Designing a minibinder against a death-on-curing toxin from Oligoflexus

The most distinctive residue at this site is the proline that ends the target sequence, with its rigid ring and backbone oxygen available to a partner. The target is a type II toxin-antitoxin system death-on-curing family toxin from Oligoflexus sp., possibly just one domain of it, and the binder is an 86-residue minibinder. All structures and binding outcomes here are computed rather than measured.

Target sequence: MIRLIELQAREVEGLNRRAIEDAYRKDSTCKQQHRLVRAGDLIGCLAGIFYQSQAGYMHLPIEKMAGLLLYRIAEGQFFMDGNKRTAIFAAWFFLANNGYSLYMDENRLNDLIWGFSKDPATGLAKYSQNDAMQYIFDNIIP

Starting binder: MKLLSPFDIERLRRYLPGITEEEVEKYIDRFVDFIQKIRPSYSEEEVIKKKHDNLIFYIMIEYFMKNEGLSKIEATEKAQEMLKKK

Each variant makes one replacement in the template, meaning the best design so far. The first template is the starting binder.

The first variant has aspartate in place of Lys72, a helix 4 residue that lies against target Tyr100 and hydrogen bonds to the backbone of target Gly99 and Pro142. Per the model, binding moves sharply downward relative to the template. No reliable bound pose emerges, probably because a short, negative side chain cannot donate those bonds and is repelled by backbone oxygens.

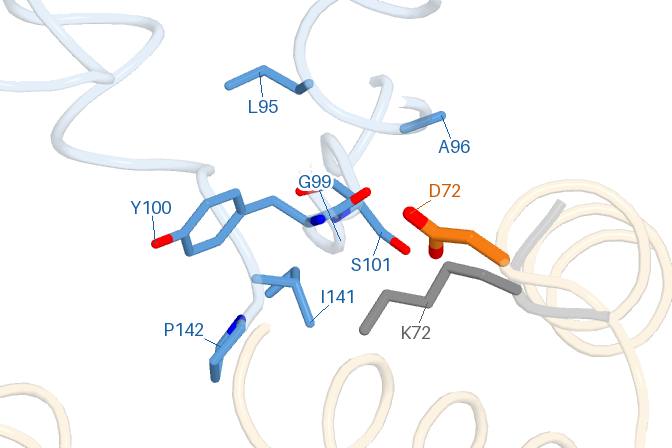
Aspartate (orange) in place of Lys72 (gray), with the variant laid onto the earlier pose and target residues, including Gly99, Tyr100 and Pro142, in blue. Each close-up shows one of several predicted models, with close polar atoms joined by dashes; only those that persist from model to model count as bonds in the text.

Next is glutamate in place of Gln80, which reaches from helix 4 to touch target Met104 and hydrogen bond to its backbone. The binder's predicted hold is essentially unchanged. Glutamate bonds to target Trp92 instead, apparently an even trade, and the template keeps Gln80.

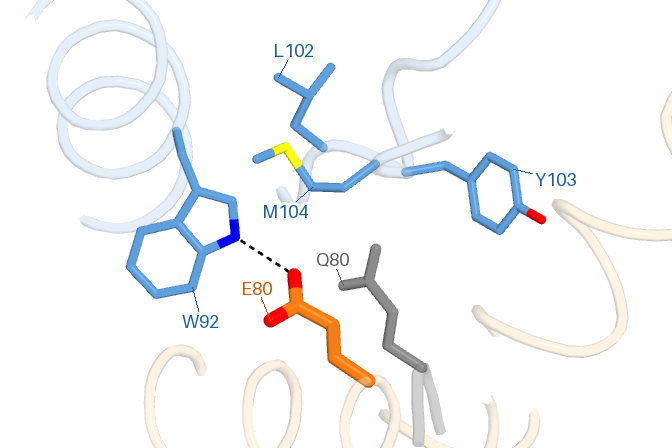
Glutamate in place of Gln80, with target Trp92, Leu102, Tyr103 and Met104.

Further along helix 4, arginine goes in place of Lys84, the salt bridge partner of target Glu106. This variant is expected to be about as able to bind as the template. Arginine forms the same bridge, suggesting that either positive group serves, and Lys84 stays.

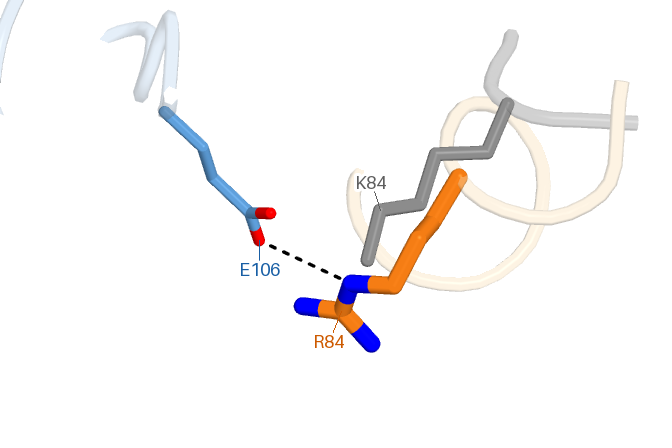
Arginine in place of Lys84, with target Glu106.

On helix 3, leucine goes in place of Lys51, which only grazes target Phe137 and Asp138. Under this replacement, predicted binding is worse. The model cannot place the binder with confidence. Such light contacts do not explain the loss, though a positive charge near the target's aspartate may matter.

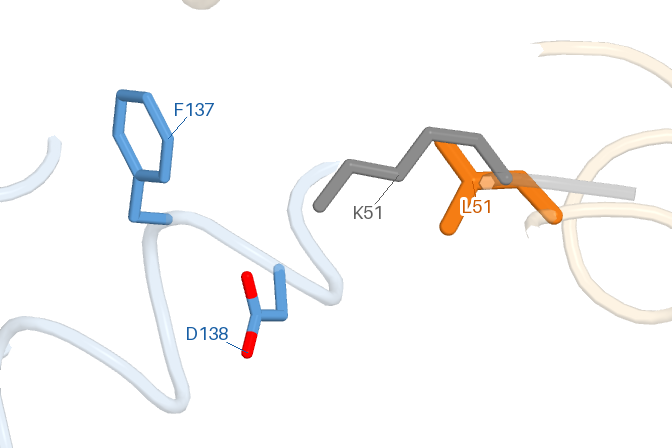
Leucine in place of Lys51, with target Phe137 and Asp138.

The next change is lysine in place of Ile38, a helix 2 residue resting on target Phe137. The computed effect is a much tighter hold. Lysine keeps that contact and adds a salt bridge to target Glu63, so its hydrocarbon stem seems to do the isoleucine's job while its tip reaches a charge. This variant becomes the template.

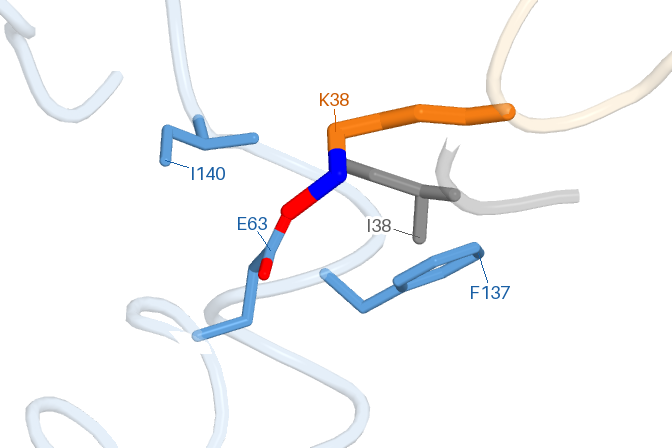
Lysine in place of Ile38, with target Glu63, Phe137 and Ile140.

Now take tryptophan in place of Lys72, which here touches target Gly99 and Tyr100 and bonds to the backbone of target Gly99 and Pro142. Judged against the template, the modelled hold is looser. The ring settles against target Trp92, Phe93 and Ala96, and contacts shift elsewhere: binder Lys38 moves from target Phe137 to Ile140, and binder Thr76 loses its bond to target Ser101. The new nonpolar contact apparently cannot repay the lost backbone bonds.

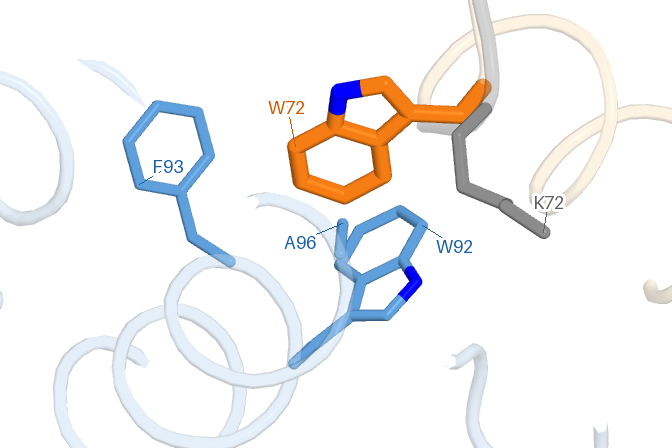
Tryptophan in place of Lys72, with the old binder laid onto the new pose beside target Trp92, Phe93 and Ala96.

Another variant puts arginine in place of Lys72, with the same backbone bonds at stake. Per the model, binding moves upward. Arginine preserves those bonds, adds one to target Ser101 and extends its contact to target Ala96 and Ser101, although binder Thr76 gives up its own bond to that serine. The broad, positive guanidinium group can probably serve more acceptors than an amine can. Arg72 joins Lys38 in the template.

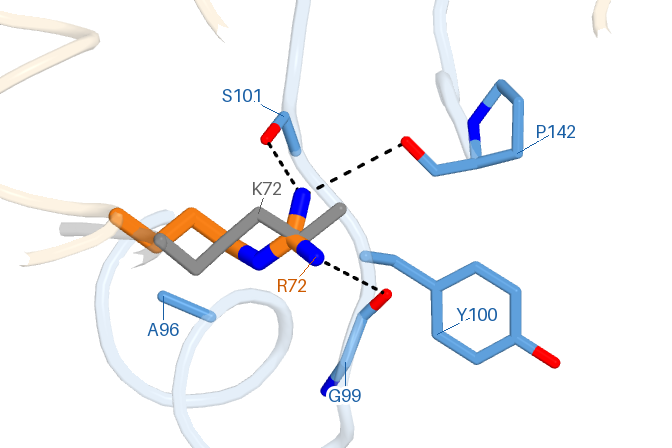
Arginine in place of Lys72, with target Ala96, Gly99, Tyr100, Ser101 and Pro142.

Valine in place of Ile61 shortens a helix 3 residue that just brushes target Ser101. The predicted hold is about the same. Valine brushes the serine too, so the extra carbon seems to contribute little. The template retains Ile61.

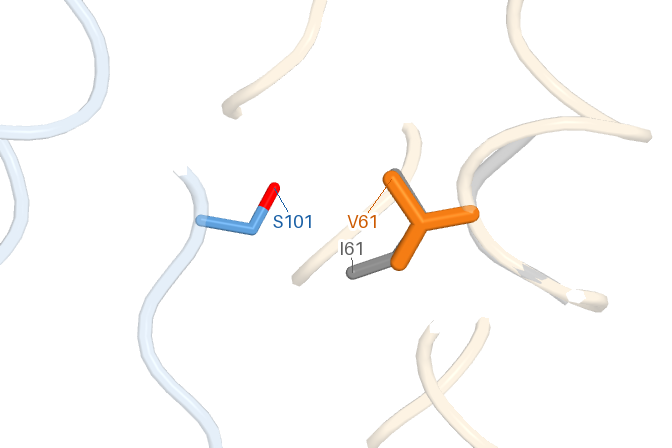
Valine in place of Ile61, with target Ser101.

Aspartate in place of Lys86 reverses the side-chain charge of the binder's last residue, which has no lasting contact with the target. The model leaves this binder about as able to bind as before. Aspartate finds no steady partner either, which likely explains the indifference, and it is not carried forward.

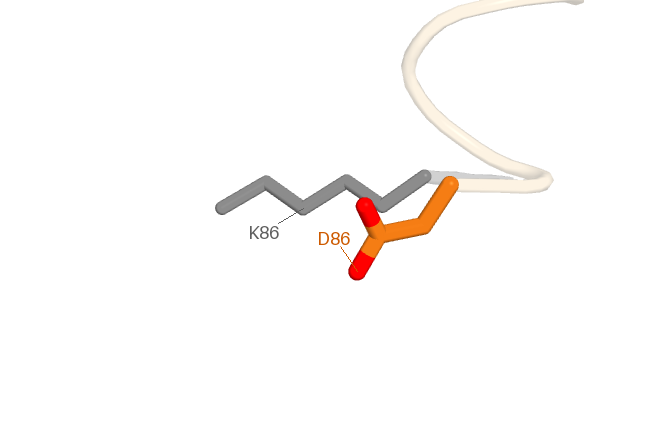
Aspartate in place of Lys86, with no target residue near enough to draw.

Next comes valine in place of Asn54, a helix 3 residue that sits against target Tyr103 and Ile141 and hydrogen bonds to the backbone of target Asp138. Predicted binding is far worse. Valine keeps the nonpolar contacts but cannot make the bond, and a new salt bridge from binder Lys51 to target Asp138 does not rescue it. The missing bond is the likely cause, perhaps compounded by valine's poor fit to helices.

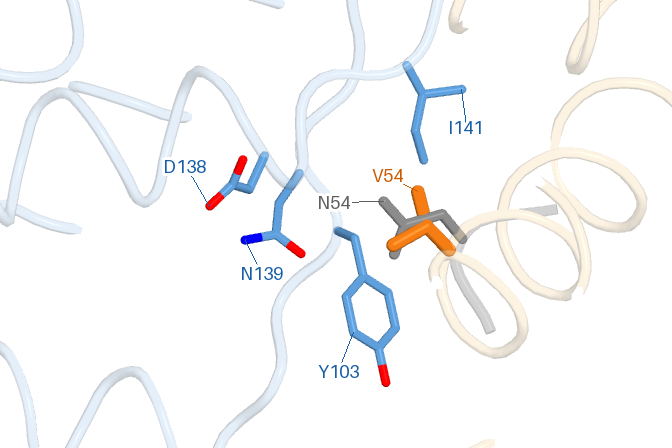
Valine in place of Asn54, with target Tyr103, Asp138, Asn139 and Ile141.

Phenylalanine in place of Tyr58 removes the hydroxyl from a helix 3 ring lying on target Ile141 and Pro142. The computed effect is a hold neither noticeably tighter nor looser. Phenylalanine covers the same residues, so the ring appears to do the work. Tyr58 remains.

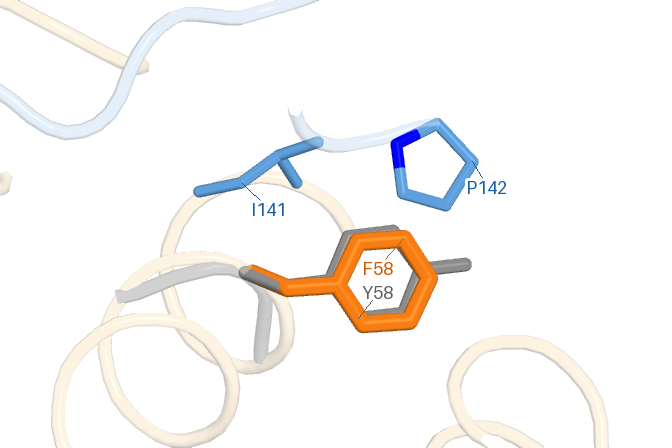
Phenylalanine in place of Tyr58, with target Ile141 and Pro142.

On helix 4, asparagine goes in place of Glu77, which forms a salt bridge with target Arg18 and leans on target Trp92. Against the template, this variant's predicted hold is looser. Asparagine still meets the tryptophan, but it is shorter and neutral, and the lost bridge probably accounts for the drop.

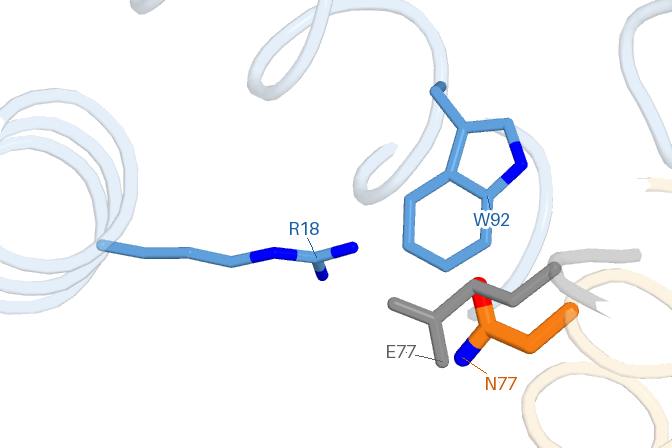
Asparagine in place of Glu77, with target Arg18 and Trp92.

Then comes histidine in place of Glu62, a helix 3 residue in only glancing contact with target Pro142. Modelled binding moves upward. Histidine hydrogen bonds to that proline's backbone, and a donor plausibly suits this spot better than an acid. Shifts elsewhere may contribute: binder Thr76 and Gln80 gain bonds to target Ser101 and Trp92, respectively, while some contacts lapse, including binder Phe34 with target Tyr100. His62 enters the template.

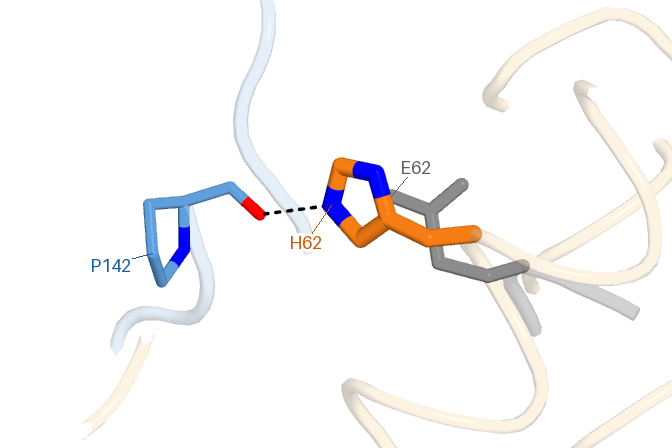
Histidine in place of Glu62, with target Pro142.

Phenylalanine in place of Lys38 changes a residue that now bridges to target Glu63, lies along target Phe137 and bonds to its backbone. In this variant, the predicted hold is much weaker. Only the contact with the target's phenylalanine survives. As with the original isoleucine, nonpolar contact alone seems a poor substitute for contact plus charge.

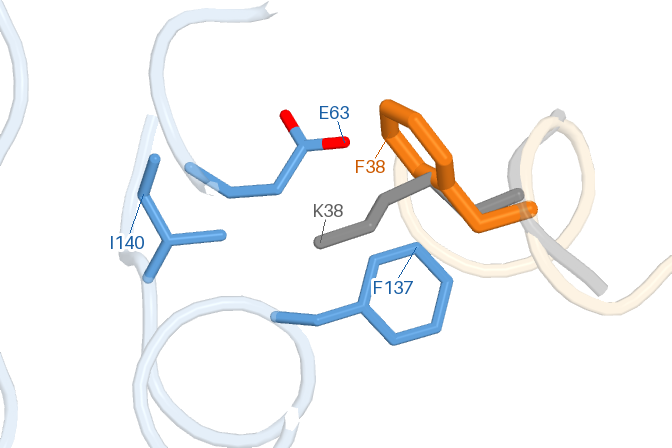
Phenylalanine in place of Lys38, with target Glu63, Phe137 and Ile140.

Threonine in place of Ser71 alters a loop residue just before helix 4 that has no steady target partner. The binder is expected to be about equally able to bind. Threonine also stays off the target, so its extra methyl group presumably matters little, and Ser71 is kept.

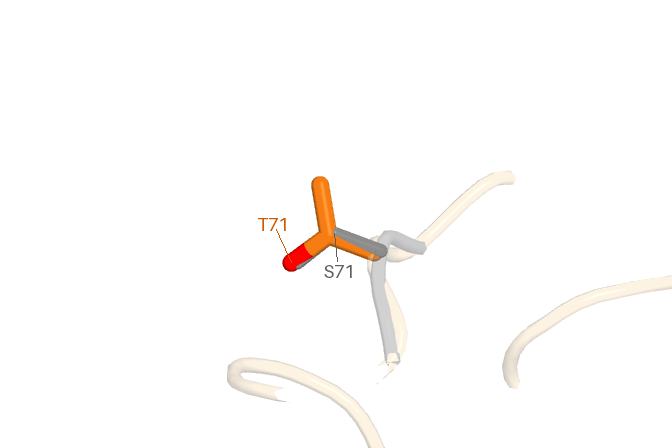
Threonine in place of Ser71, with no target residue near enough to draw.

Next is glutamine in place of Arg72, which touches target Ala96, Gly99 and Tyr100 and bonds to target Ser101 and the backbone of target Gly99 and Pro142. Under this replacement, computed binding is far worse. Glutamine still touches the glycine and tyrosine and bonds to the serine, but the backbone bonds vanish, as does the bridge from binder Lys84 to target Glu106. Polarity without reach and positive charge appears insufficient.

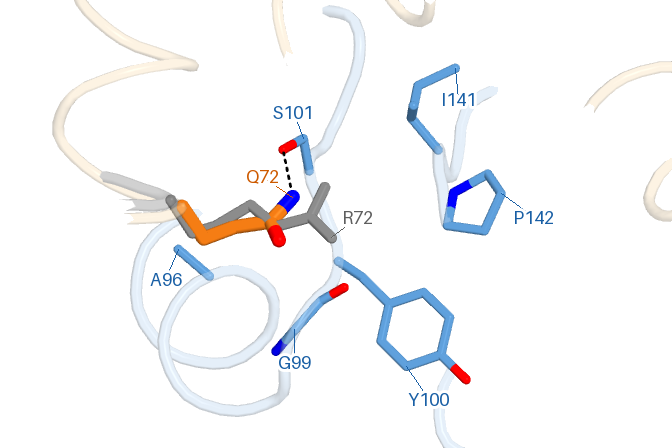
Glutamine in place of Arg72, with target residues including Gly99, Tyr100, Ser101 and Pro142.

Another change is tyrosine in place of His62, whose ring bonds to the backbone of target Pro142. The predicted effect is a looser hold. Tyrosine keeps that bond and even rests against the proline, so the local contacts do not explain it. Its bulk may disturb neighbours, since binder Phe34 leaves target Ile140 and binder Asn54 switches its bond from the backbone of target Asp138 to target Asn139.

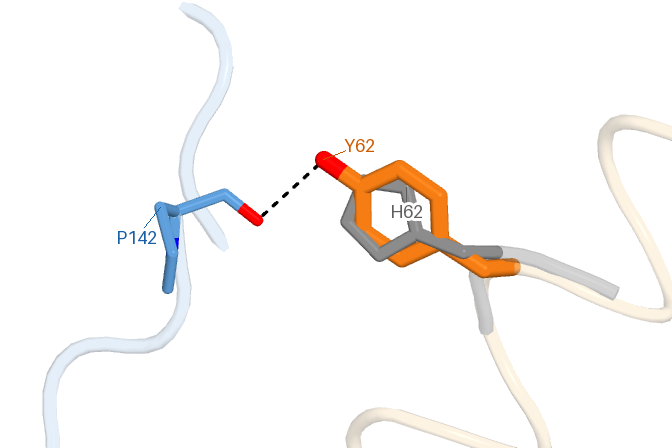
Tyrosine in place of His62, with target Pro142.

Leucine in place of Arg72 puts a nonpolar side chain where the template bonds to target Gly99, Ser101 and Pro142. Judged against the template, the modelled hold is looser. Leucine touches target Gly99 and Tyr100 but makes none of those bonds, and binder Asn54 again loses its backbone partner. This fits a preference for a long, positive donor, although the contacts do not clearly explain why leucine costs less than glutamine.

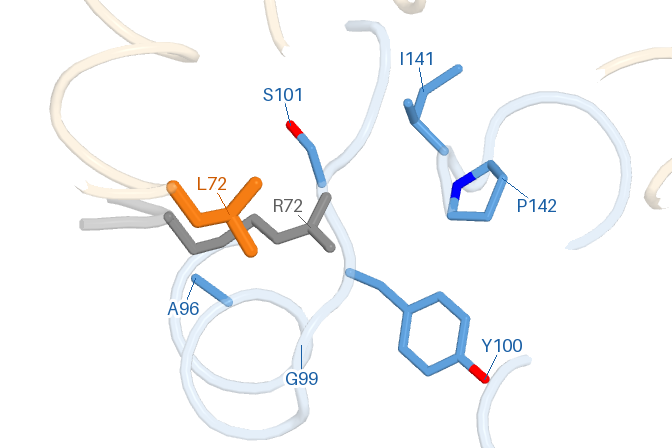
Leucine in place of Arg72, with target residues including Gly99, Tyr100, Ser101 and Pro142.

The best design overall has lysine in place of Ile38, histidine in place of Glu62 and arginine in place of Lys72. It is predicted to bind far better than the starting binder, and its interface is modelled with confidence.

Final binder: MKLLSPFDIERLRRYLPGITEEEVEKYIDRFVDFIQKKRPSYSEEEVIKKKHDNLIFYIMIHYFMKNEGLSRIEATEKAQEMLKKK

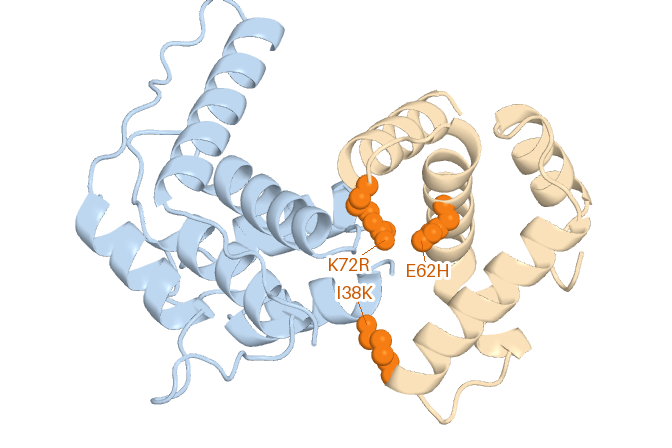
The final complex, with the target pale blue, the binder pale orange and the side chains that differ from the start as orange spheres.

For this target, the predictions favor hydrogen bond donors aimed at its backbone, especially near the end of the chain. Binder position 72 does best with a long, positive side chain, arginine ahead of lysine, reaching target Gly99 and Pro142. Position 62 favors histidine over glutamate or tyrosine beside the same proline, and position 54 favors asparagine bonded to the backbone of target Asp138. The predictions also favor matched charges: lysine at binder position 38 for target Glu63, glutamate at 77 for target Arg18, and lysine at 51, which bridges to target Asp138 in the final model.

Around these, binder Phe34, Phe57 and Tyr58 cover the target's Ile140 to Pro142 stretch, and binder Ile73 meets target Trp92 and Phe93. Of that group only position 58 is varied, and phenylalanine does as well there. Arginine at 84 and glutamate at 80 are likewise tolerated, and the replacements at 61, 71 and 86 make little predicted difference. What the predictions disfavor is an acidic or neutral residue at 72, a neutral asparagine at 77, and nonpolar side chains at 38, 51 or 54, even where a hydrophobic target residue lies alongside.